# An antibody Fv against a cyanovirin-N domain protein, variant by variant

The starting design is an antibody Fv that sits, mainly through its heavy-chain loops, on strands and adjoining loops of a Cyanovirin-N domain-containing protein from Harpellales. All structures and effects on binding here are a prediction model's presumably reasonable guesses, not measurements.

Target: MKSFSLLLACSLSSVFAVEYFQVFSLRSCEGETGRLKPYPNGCDNLEGFKSGAFGNSGKIKLYTESGCSGESFEVDLSKITRSCIGTDIDQTYKSVFYTP

Starting design: VH: QITLKESGPTLVKPTQTLTLTCTVSGISRTFYTVNWIRQPPGKALEWLGVIYMLNDLEYNAAFMSRLTITKDNSKNQVVLTMNNMDPVDTATYYCARLKRRRNTYLLDYWGQGTLVTVSS VL: DIQMTQSPSSLSASVGDRVTITCKASQDIGSELAWYQQKPGKAPKLLIYDASTRQTGVPDRFSGSGYGTDFTFTISSLQPEDIATYFCQQGKDDLATFGQGTKLEIK

Predicted structure:
């Protein structure tokens, strides 16, 4: 399939991991924004964010403290119906753990 | 209130390297994303690249071989370096902040720009 | 990549005229489009986002509409201070892509 080279280029080591997370300073994927390449099976520390788009594969845990500490909220990305996480609750997160 | 200001040389000779600094003021955090955009006199805006809060980057492919963007969070500065300048690179250079509002990615604050002239 | 094609490239109109500028996107961007005004010698200024929402402080004579690939920017009654170049920008992704601009002059 010709889109395989796009898939294979995108599928570099990414067949099992999302390429980028996008995070936002406000709920509903609004406000100031940042982007990161997530560390698979690992923790990424972020300056406070309230929402993000994390793709549709794997699972994340969003933590209220840095170092994947504090309260956590797990999201199964394969089961979400909207791309934006963090619409209904006014919660600030400081780290994310990604399981592809 | 956030402000952005470009600083650097206004005259550069061909083949020299341009270094411009965007100073971001009026914010208490490093959670911001800055774009560099230029405009040759009388011409359209040209997007050069973007640097995100964790130093992830995208460059316009047409410029990527000679373009470097870095960010110094301790000084709230974003630095553009462009090698091998040519007279066709004469333009006003802007930095601008990326934001998303009502589902739209947009540039809500721009620096006033700095004209860089490339000539012998 | 999303490409933006803007028309016309220049336009002359009289004070009081209704002015219309269009942008076409190379793919469906929903309502995720912004319009900017750039007065001579100044940086662009955001006027409209989400295709039709005015930024705070923008006069009512400026409006936008459209969905998908076809977008329209309108000045309902042109004023002398509206001399500027106007740009559209796709806002669907975080990589800025601009129309080539429309230079508006008062005749």
């Amino acid at each position: 399939m010709k889109s395989f080279s796009l898939l294979l280029a995108c599928s570099l080591s990414s067949v099992f991991a999302v390429e980028y997370f996008q995070v936002f300073s406000l709920r509903s994927c609004e406000g100031e924004t940042g982007r990161l390449k997530p560390y698979p099976n690992g923790c990424d520390n972020l300056e406070g964010f309230k929402s993000g788009a994390f793709g549709n594969s794997g699972k994340i845990k969003l933590y209220t403290e840095s170092g994947c500490s504090g309260e956590s909220f797990e999201v199964d990305l394969s089961k979400i119906t909207r791309s934006c996480i963090g619409t209904d609750i006014d919660q600030t997160y400081k780290s994310v753990f990604y399981t592809p | 209130q956030i402000t952005l200001k470009e600083s650097g040389p206004t005259l550069v000779k061909p083949t020299q390297t341009l270094t411009l600094t965007c100073t971001v003021s009026g914010i208490s955090r490093t959670f911001y994303t800055v774009n560099w955009i230029r405009q040759p006199p009388g011409k359209a805006l040209e997007w050069l690249g973007v640097i995100y809060m964790l130093n992830d980057l995208e460059y316009n492919a047409a410029f990527m071989s000679r373009l470097t963007i870095t960010k110094d969070n301790s000084k709230n500065q974003v630095v553009l370096t462009m090698n091998n300048m040519d007279p066709v690179d004469t333009a006003t250079y802007y930095c601008a902040r990326l934001k998303r509002r009502r589902n739209t990615y947009l540039l809500d604050y721009w620096g006033q720009g700095t004209l860089v002239t490339v000539s012998s | 990549d999303i490409q933006m094609t803007q028309s016309p490239s220049s336009l002359s109109a009289s004070v009081g005229d209704r002015v219309t500028i269009t942008c076409k996107a190379s793919q469906d961007i929903g309502s995720e489009l912004a319009w900017y005004q750039q007065k001579p010698g100044k940086a662009p200024k955001l006027l409209i986002y989400d295709a039709s929402t005015r930024q705070t402080g923008v006069p009512d004579r400026f409006s936008g509409s459209g969905y998908g690939t076809d977008f329209t920017f309108t000045i309902s009654s042109l004023q002398p201070e509206d001399i500027a170049t106007y740009f559209c920008q796709q806002g669907k992704d975080d990589l800025a892509t601009f129309g080539q601009g429309t230079k508006l002059e008062i005749k």

Binder residues carry H: (heavy) or L: (light), and target residues have no prefix. Numbering runs sequentially along each chain.

In CDR-H1, H:Phe31 nestles among Val23, Phe24, Ser25, Glu32, Thr33 and Phe49. CDR-H2 covers Gly34 to Leu36 and Leu46, with H:Asp56 and H:Glu58 pairing with Arg35. CDR-H3 lies along Cys29 to Thr33 and over Phe24, while L:Asp94 hydrogen-bonds to Gln22. Each variant is built from and compared with the reference, the best design so far.

## 1. Positions H:52 and H:97

H:p.Tyr52Phe removes the hydroxyl from a ring lying against Gly34 and Arg35, and H:p.Arg97Asn replaces a salt-bridge partner of Glu32. Together they are expected to help greatly, and this variant becomes the reference.

H:Phe52 stays on Arg35 and H:Asn97 hydrogen-bonds to Glu32. New salt bridges join H:Lys99 to Glu32 and L:Asp94 to Arg35. The smaller side chains may let these neighbours reach the target's charges, though neither change can be credited alone.

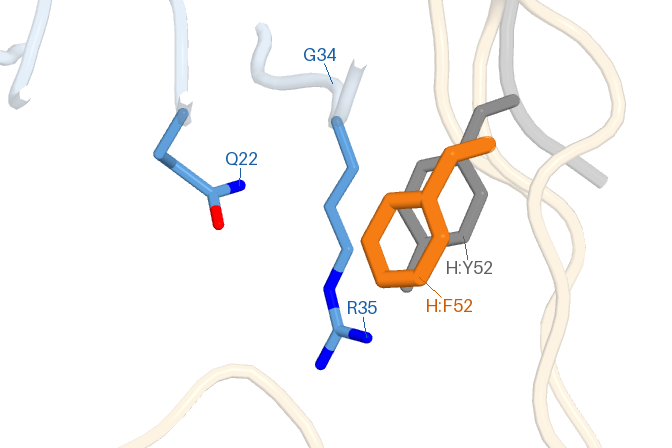
H:p.Tyr52Phe, with the old side chain gray, the new one orange, and target residues Gln22, Gly34 and Arg35 blue. Throughout, dashed lines are the polar contacts of just the one model drawn; only those that persist from model to model count as bonds in the text.

## 2. Positions H:52 and L:95

H:p.Phe52Tyr returns the hydroxyl to the ring on Arg35, while L:p.Leu95Gln replaces a leucine that grazes the same arginine. The pair is expected to hurt, so the reference stands.

Both new residues meet Arg35 much as before, and the contacts do not explain the loss.

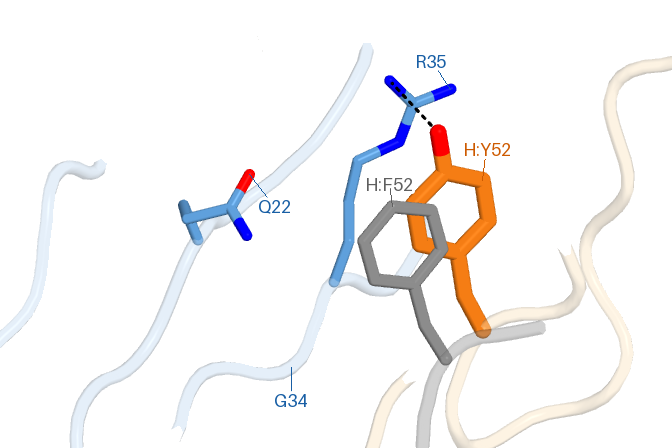
H:p.Phe52Tyr beside Gln22, Gly34 and Arg35.

## 3. Positions H:100 and H:101

H:p.Arg100Phe replaces an arginine that rests on Phe24 and hydrogen-bonds to the backbones of Cys29 and Gly31. H:p.Arg101Pro alters its neighbour, which only brushes Glu30. This is expected to hurt badly, and neither is kept.

The variant cannot be placed reliably on the target, so its contacts are unknown. Phenylalanine has no side-chain hydrogen-bond donor and proline restricts the backbone, either of which could unsettle CDR-H3.

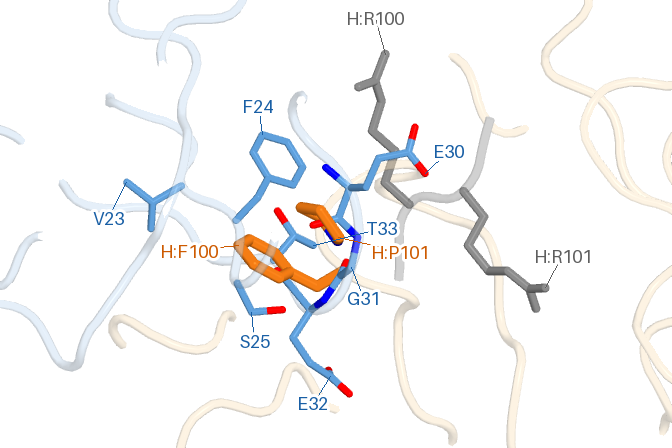
H:p.Arg100Phe and H:p.Arg101Pro laid onto the reference pose, near Phe24, Glu30 and Gly31.

## 4. Positions H:54 and H:99

H:p.Leu54Gly removes a side chain touching Leu36 and Leu46. H:p.Lys99Ile replaces a lysine that lies along Gly31 and Glu32 and pairs with the latter's charge. The combination is expected to help and gives the new reference.

H:Ile99 keeps the packing without the salt bridge, and H:Asp108 now sits near the like-charged Glu32. H:Gly54 hardly meets the target, but H:Met53 gains a backbone-to-backbone hydrogen bond with Arg35. Glycine's flexibility may let CDR-H2 settle against that strand.

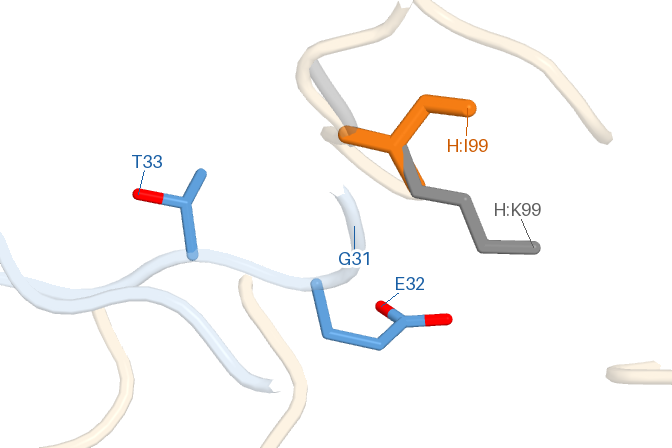
H:p.Lys99Ile beside Gly31, Glu32 and Thr33.

## 5. Positions H:52 and H:102

H:p.Phe52Trp enlarges the ring on Gly34 and Arg35, and H:p.Arg102Val alters a residue whose backbone bonds to Glu30. These changes are expected to hurt severely and are dropped.

Tryptophan covers the same residues, but the H:Met53 bond to Arg35 disappears, and H:Val102 merely skims Glu30. The larger ring may displace CDR-H2, or the branched valine may distort CDR-H3.

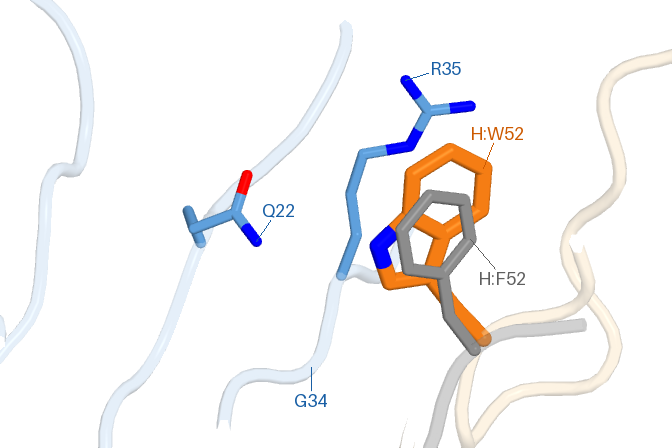
H:p.Phe52Trp with Gln22, Gly34 and Arg35.

## 6. Positions H:53 and L:94

H:p.Met53His replaces the methionine that contacts Gly34 and Leu46 and bonds to Arg35's backbone. L:p.Asp94Tyr removes the acid linking Gln22 and Arg35. Expected to hurt considerably, the variant is set aside.

H:His53 retains only Leu46, and L:Tyr94 offers Arg35 a hydrogen bond in place of a salt bridge. Both changes plausibly loosen the hold around Arg35.

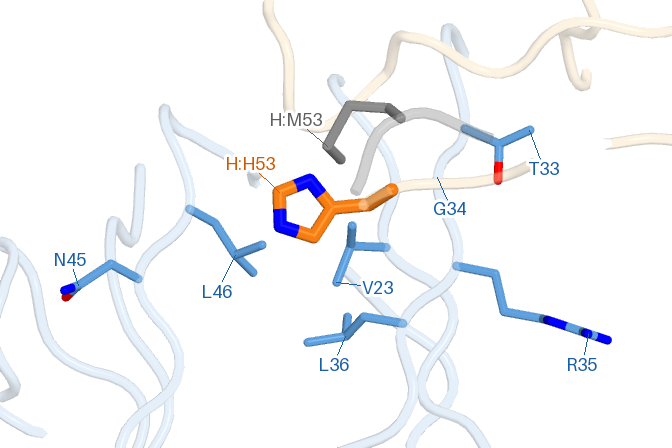
H:p.Met53His near Gly34, Arg35 and Leu46.

## 7. Positions H:29 and H:52

H:p.Arg29Leu changes a residue now just brushing Ser25, and H:p.Phe52Tyr adds a hydroxyl to the ring over Gly34 and Arg35. The reference stays, as the pair is expected to hurt.

H:Leu29 finds no lasting contact. H:Tyr52 hydrogen-bonds to Arg35, but H:Met53 loses its backbone bond there and H:Phe31 leaves Glu32 and Thr33. The new contacts apparently do not repay those lost.

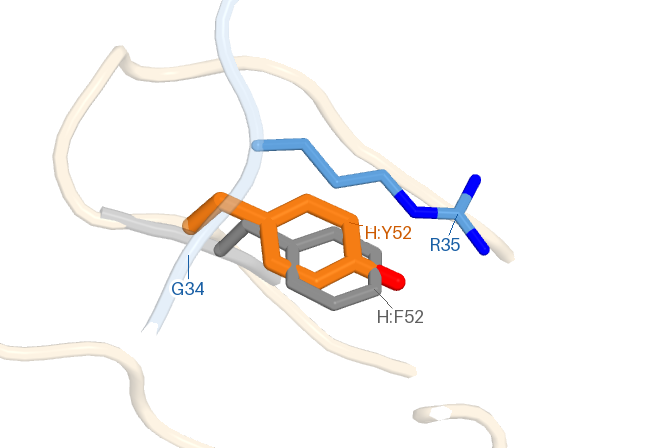
H:p.Phe52Tyr against Gly34 and Arg35.

## 8. Positions H:31 and H:54

H:p.Phe31Ile removes the ring lodged among Val23 to Ser25, Glu32, Thr33 and Glu47 to Phe49. H:p.Gly54Asn adds a side chain where glycine skims Arg35. This variant is expected to hurt and goes no further.

Isoleucine reaches only Val23, Phe24, Thr33 and Phe49, probably underfilling the site. H:Asn54 bonds to the backbone of Asn45, while H:Met53 loses its bond to Arg35.

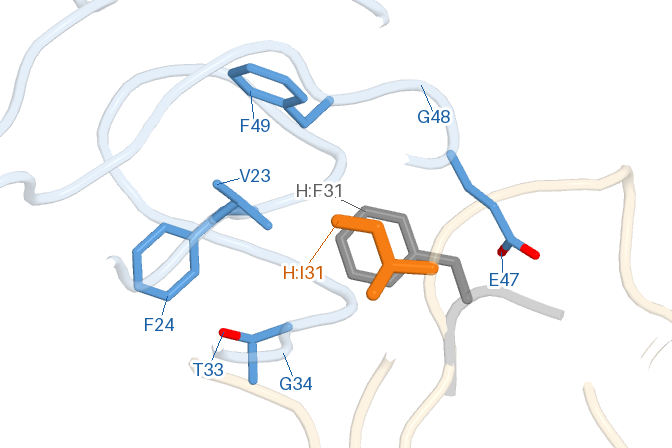
H:p.Phe31Ile among Val23, Phe24, Thr33 and Phe49.

## 9. Positions H:31 and H:52

H:p.Phe31Ile, in the site between Val23 and Phe49, now comes with H:p.Phe52Tyr, over Gly34 and Arg35. They are expected to hurt greatly, leaving the reference unchanged.

H:Ile31 holds only Glu32. H:Tyr52 again bonds to Arg35 while H:Met53 lets go of its backbone. Disturbing both loops at once may leave neither able to compensate.

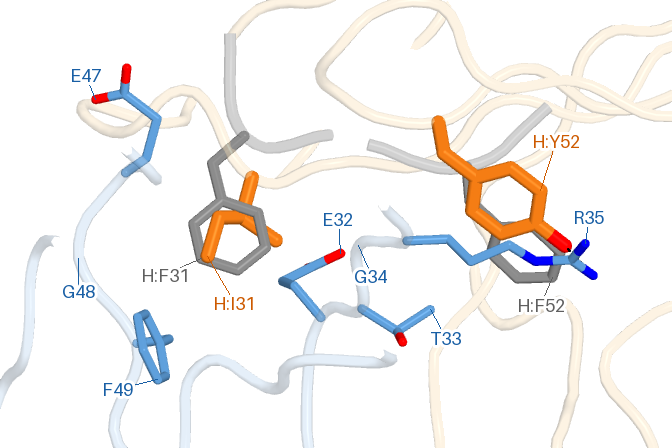
H:p.Phe31Ile and H:p.Phe52Tyr with Glu32, Gly34, Arg35 and Phe49.

## 10. Positions H:105 and L:95

H:p.Tyr105Arg replaces a ring spread over Gln22, Phe24 and Thr33, and L:p.Leu95Ile reshapes a side chain at the fringe of Arg35. The result is expected to hurt badly and is discarded.

H:Arg105 scarcely reaches Gln22, L:Ile95 makes no stable contact, and H:Leu98 comes off Thr33. Lost aromatic packing seems the likelier cause, since the leucine touches so little.

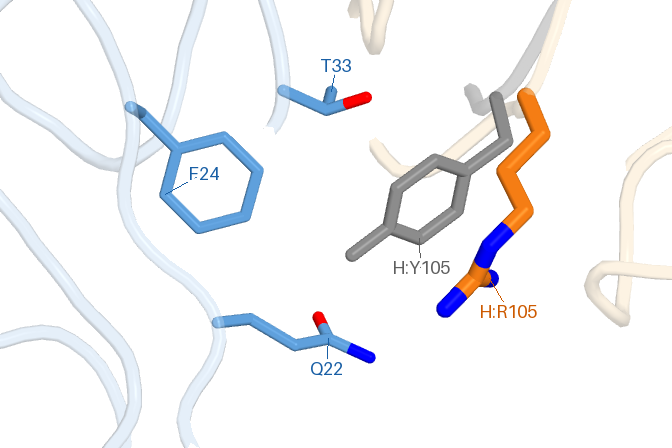
H:p.Tyr105Arg beside Gln22, Phe24 and Thr33.

## 11. Positions H:105 and L:94

H:p.Tyr105Thr takes the same ring off Gln22, Phe24 and Thr33, while L:p.Asp94Thr removes the acid bonded to Gln22 and Arg35. Neither is retained, because together they are expected to hurt severely.

The binder shifts, both threonines have little or no contact, and H:Arg100 loses its bond to Cys29. Threonine is probably too small to replace the ring, and it lacks the aspartate's charge.

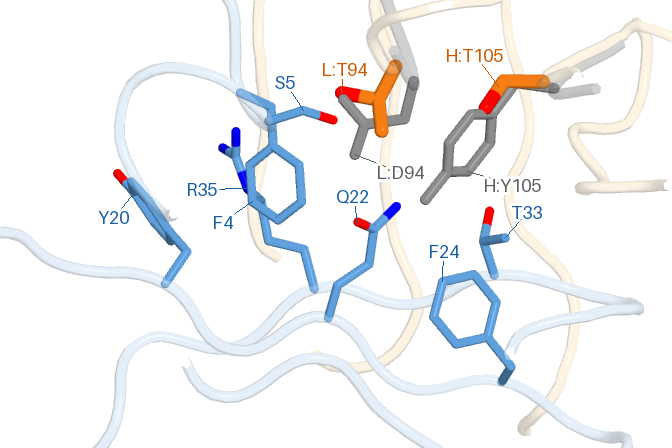
L:p.Asp94Thr and H:p.Tyr105Thr near Gln22, Phe24, Thr33 and Arg35.

## 12. Positions H:58 and H:100

H:p.Glu58Gln neutralizes a salt-bridge partner of Arg35. H:p.Arg100His replaces the arginine engaging Phe24, Cys29 and Gly31. The pair is expected to hurt a great deal, and the reference holds.

H:Gln58 only grazes Arg35, whereas histidine keeps the arginine's contacts. Elsewhere, H:Met53 and H:Asp56 lose contacts with Arg35, and H:Leu98 with Thr33. These contacts alone do not show which change is responsible.

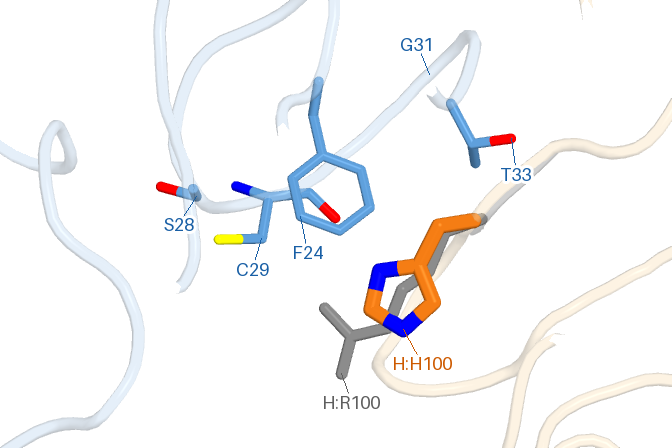
H:p.Arg100His with Phe24, Cys29 and Gly31.

## 13. Positions H:58 and H:103

H:p.Glu58Gln again removes a salt bridge to Arg35, this time alongside H:p.Asn103Gly, at a residue lightly touching Glu30. This combination is expected to help, and both changes enter the reference.

H:Gln58 has little contact, but the H:Gly103 backbone bonds to Glu30, perhaps because glycine eases the turn. H:Asn55 now lies against Leu36 and bonds to the backbones of Arg35 and Lys37. Since glutamine is tolerated here, the histidine becomes the likelier problem in variant 12.

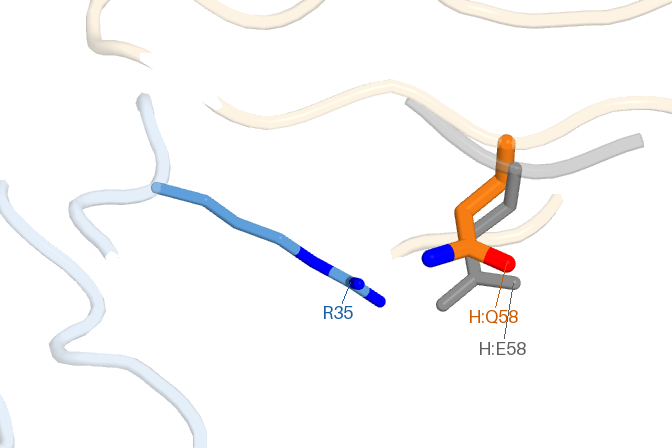
H:p.Glu58Gln beside Arg35.

## 14. Positions H:52 and H:55

H:p.Phe52Tyr modifies the ring on Gly34 and Arg35, and H:p.Asn55Asp puts a charge on the residue running along Arg35 to Lys37. They are expected to hurt and are not adopted.

Tyrosine sits as phenylalanine does, but H:Asp55 loses nearly all contact, and H:Asp56 loses its salt bridges to Arg35 and Lys37. Adjacent acids may repel each other and reshape the loop.

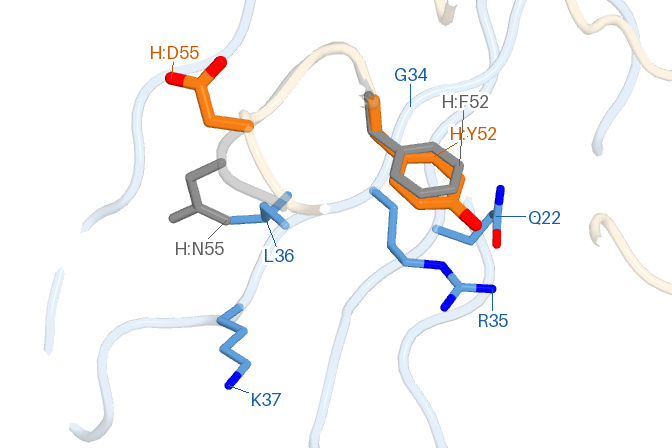
H:p.Phe52Tyr and H:p.Asn55Asp along Gly34, Arg35, Leu36 and Lys37.

## 15. Positions H:100 and H:102

H:p.Arg100Gly strips the side chain from the residue holding Phe24, Cys29 and Gly31. H:p.Arg102Tyr alters a backbone partner of Glu30. The variant is expected to hurt greatly, so it is dropped.

The binder moves: H:Gly100 just brushes Gln22, and H:Tyr102 lands on Ala53 and Ser83, outside the usual site. This suggests that CDR-H3 has lost its anchorage.

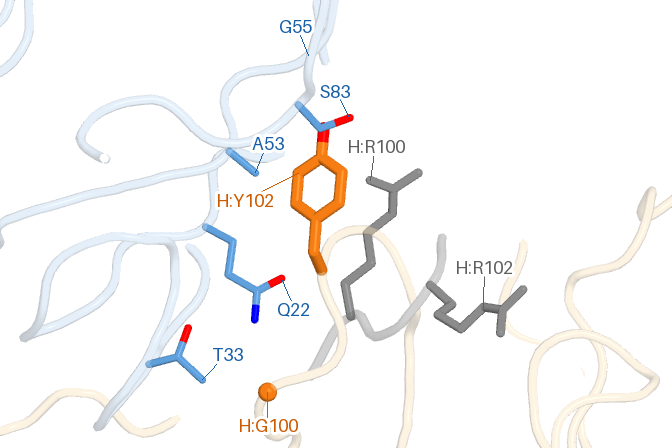
H:p.Arg100Gly and H:p.Arg102Tyr near Gln22, Ala53 and Ser83, with the reference laid onto the new pose.

## 16. Positions H:31 and L:94

H:p.Phe31Gly empties the site lined by Val23, Phe24 and Phe49, and L:p.Asp94Leu makes the partner of Gln22 and Arg35 nonpolar. Together these are expected to hurt badly, and neither carries forward.

In a shifted pose, H:Gly31 has only a backbone bond to Glu47, and L:Leu94 makes glancing contacts. H:Met53 and H:Asn55 lose their bonds to Arg35. The missing ring and charge probably both contribute.

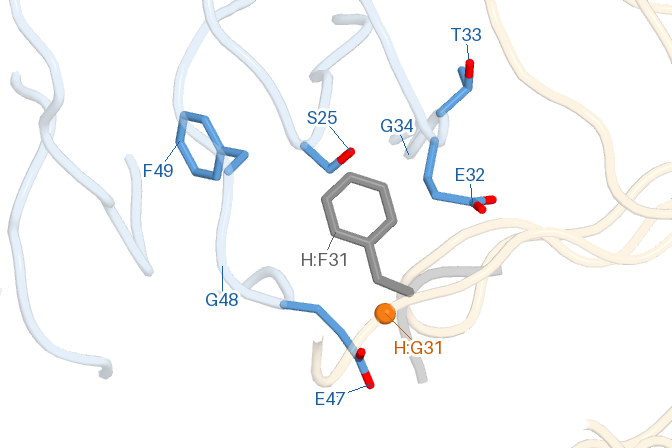
H:p.Phe31Gly among Ser25, Thr33, Glu47 and Phe49.

## 17. Positions H:58 and L:95

H:p.Gln58Lys and L:p.Leu95Ile both alter residues at the edge of Arg35. The pair is expected to hurt, and the reference remains.

H:Lys58 has no consistent contact, while L:Ile95 still grazes Arg35. Repulsion between lysine and arginine is plausible, but the contacts offer little explanation.

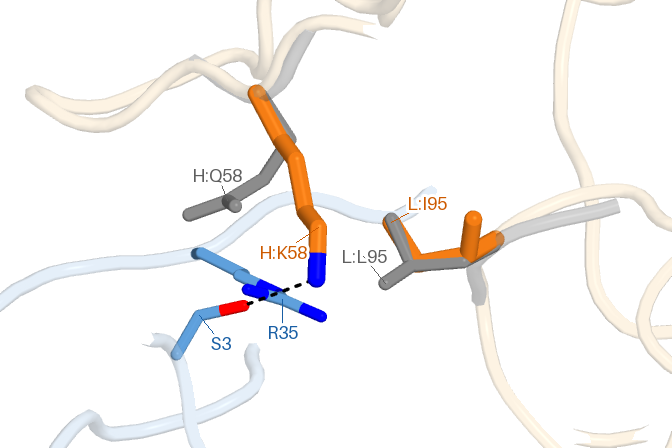
L:p.Leu95Ile and H:p.Gln58Lys near Ser3 and Arg35, with the reference laid onto the new pose.

## 18. Positions H:31 and H:55

H:p.Phe31Ile replaces the ring spanning Val23, Thr33, Phe49 and their neighbours. H:p.Asn55Tyr enlarges the residue bonded to the Arg35 and Lys37 backbones. This is expected to hurt severely and is not kept.

H:Ile31 keeps much of the site but misses Glu47 and Gly48. H:Tyr55 makes no lasting contact, and H:Met53 loses its backbone bond. The bulky ring may keep CDR-H2 from lying along the strand.

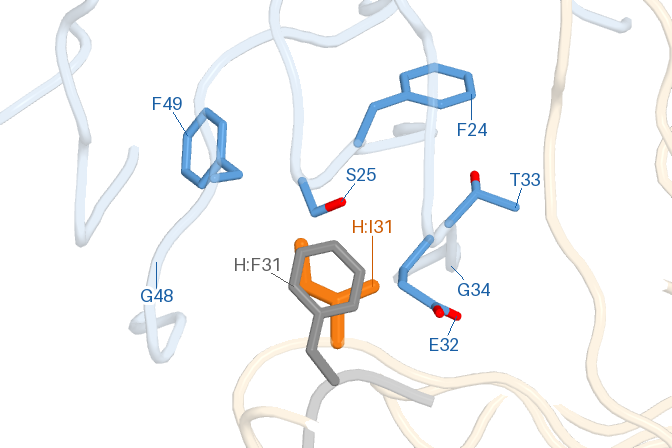
H:p.Phe31Ile near Phe24, Thr33 and Phe49, with the reference laid onto the new pose.

## What this target wants from a binder

The best design overall is variant 13, predicted to be far better than the start. It carries H:p.Tyr52Phe, H:p.Leu54Gly, H:p.Glu58Gln, H:p.Arg97Asn, H:p.Lys99Ile and H:p.Asn103Gly.

Final design: VH: QITLKESGPTLVKPTQTLTLTCTVSGISRTFYTVNWIRQPPGKALEWLGVIFMGNDLQYNAAFMSRLTITKDNSKNQVVLTMNNMDPVDTATYYCANLIRRRGTYLLDYWGQGTLVTVSS VL: DIQMTQSPSSLSASVGDRVTITCKASQDIGSELAWYQQKPGKAPKLLIYDASTRQTGVPDRFSGSGYGTDFTFTISSLQPEDIATYFCQQGKDDLATFGQGTKLEIK

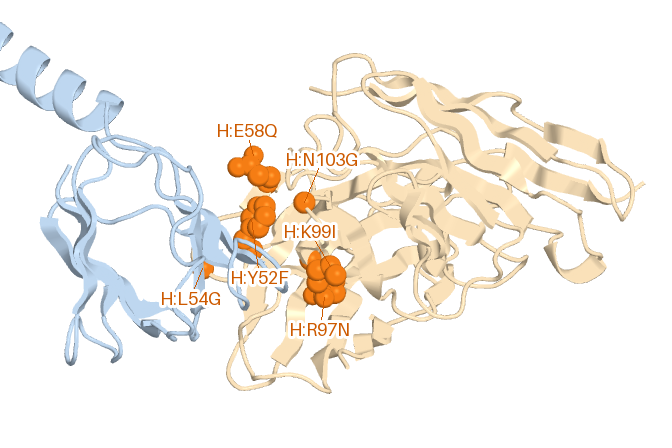
The final complex, with the target pale blue, the binder pale orange, and side chains that differ from the start as orange spheres.

Because changes come in pairs, preferences at single positions are inferences. The predictions favor an aromatic core: H:Phe31 between Val23, Phe24 and Phe49, H:Phe52 over Gly34 and Arg35, and H:Tyr105 across Gln22, Phe24 and Thr33.

Along Arg35 to Lys37, they favor backbone hydrogen bonds from a flexible H:Met53 and a small, neutral H:Asn55, with glycine between them. The acids H:Asp56 and L:Asp94 meet Arg35's charge, so H:58 can be neutral. Along Cys29 to Glu32, they favor the long H:Arg100 as an anchor, a small polar H:Asn97, a nonpolar H:Ile99, and backbone bonds to Glu30 from H:Arg102 and H:Gly103.

The predictions disfavor losing the rings at H:31 or H:105, tyrosine or tryptophan at H:52, an acid or bulky ring at H:55, lysine at H:58, and replacing H:Arg100 or L:Asp94. Overall, they appear to reward loops that fit closely against this target's backbone, even at the cost of a salt bridge.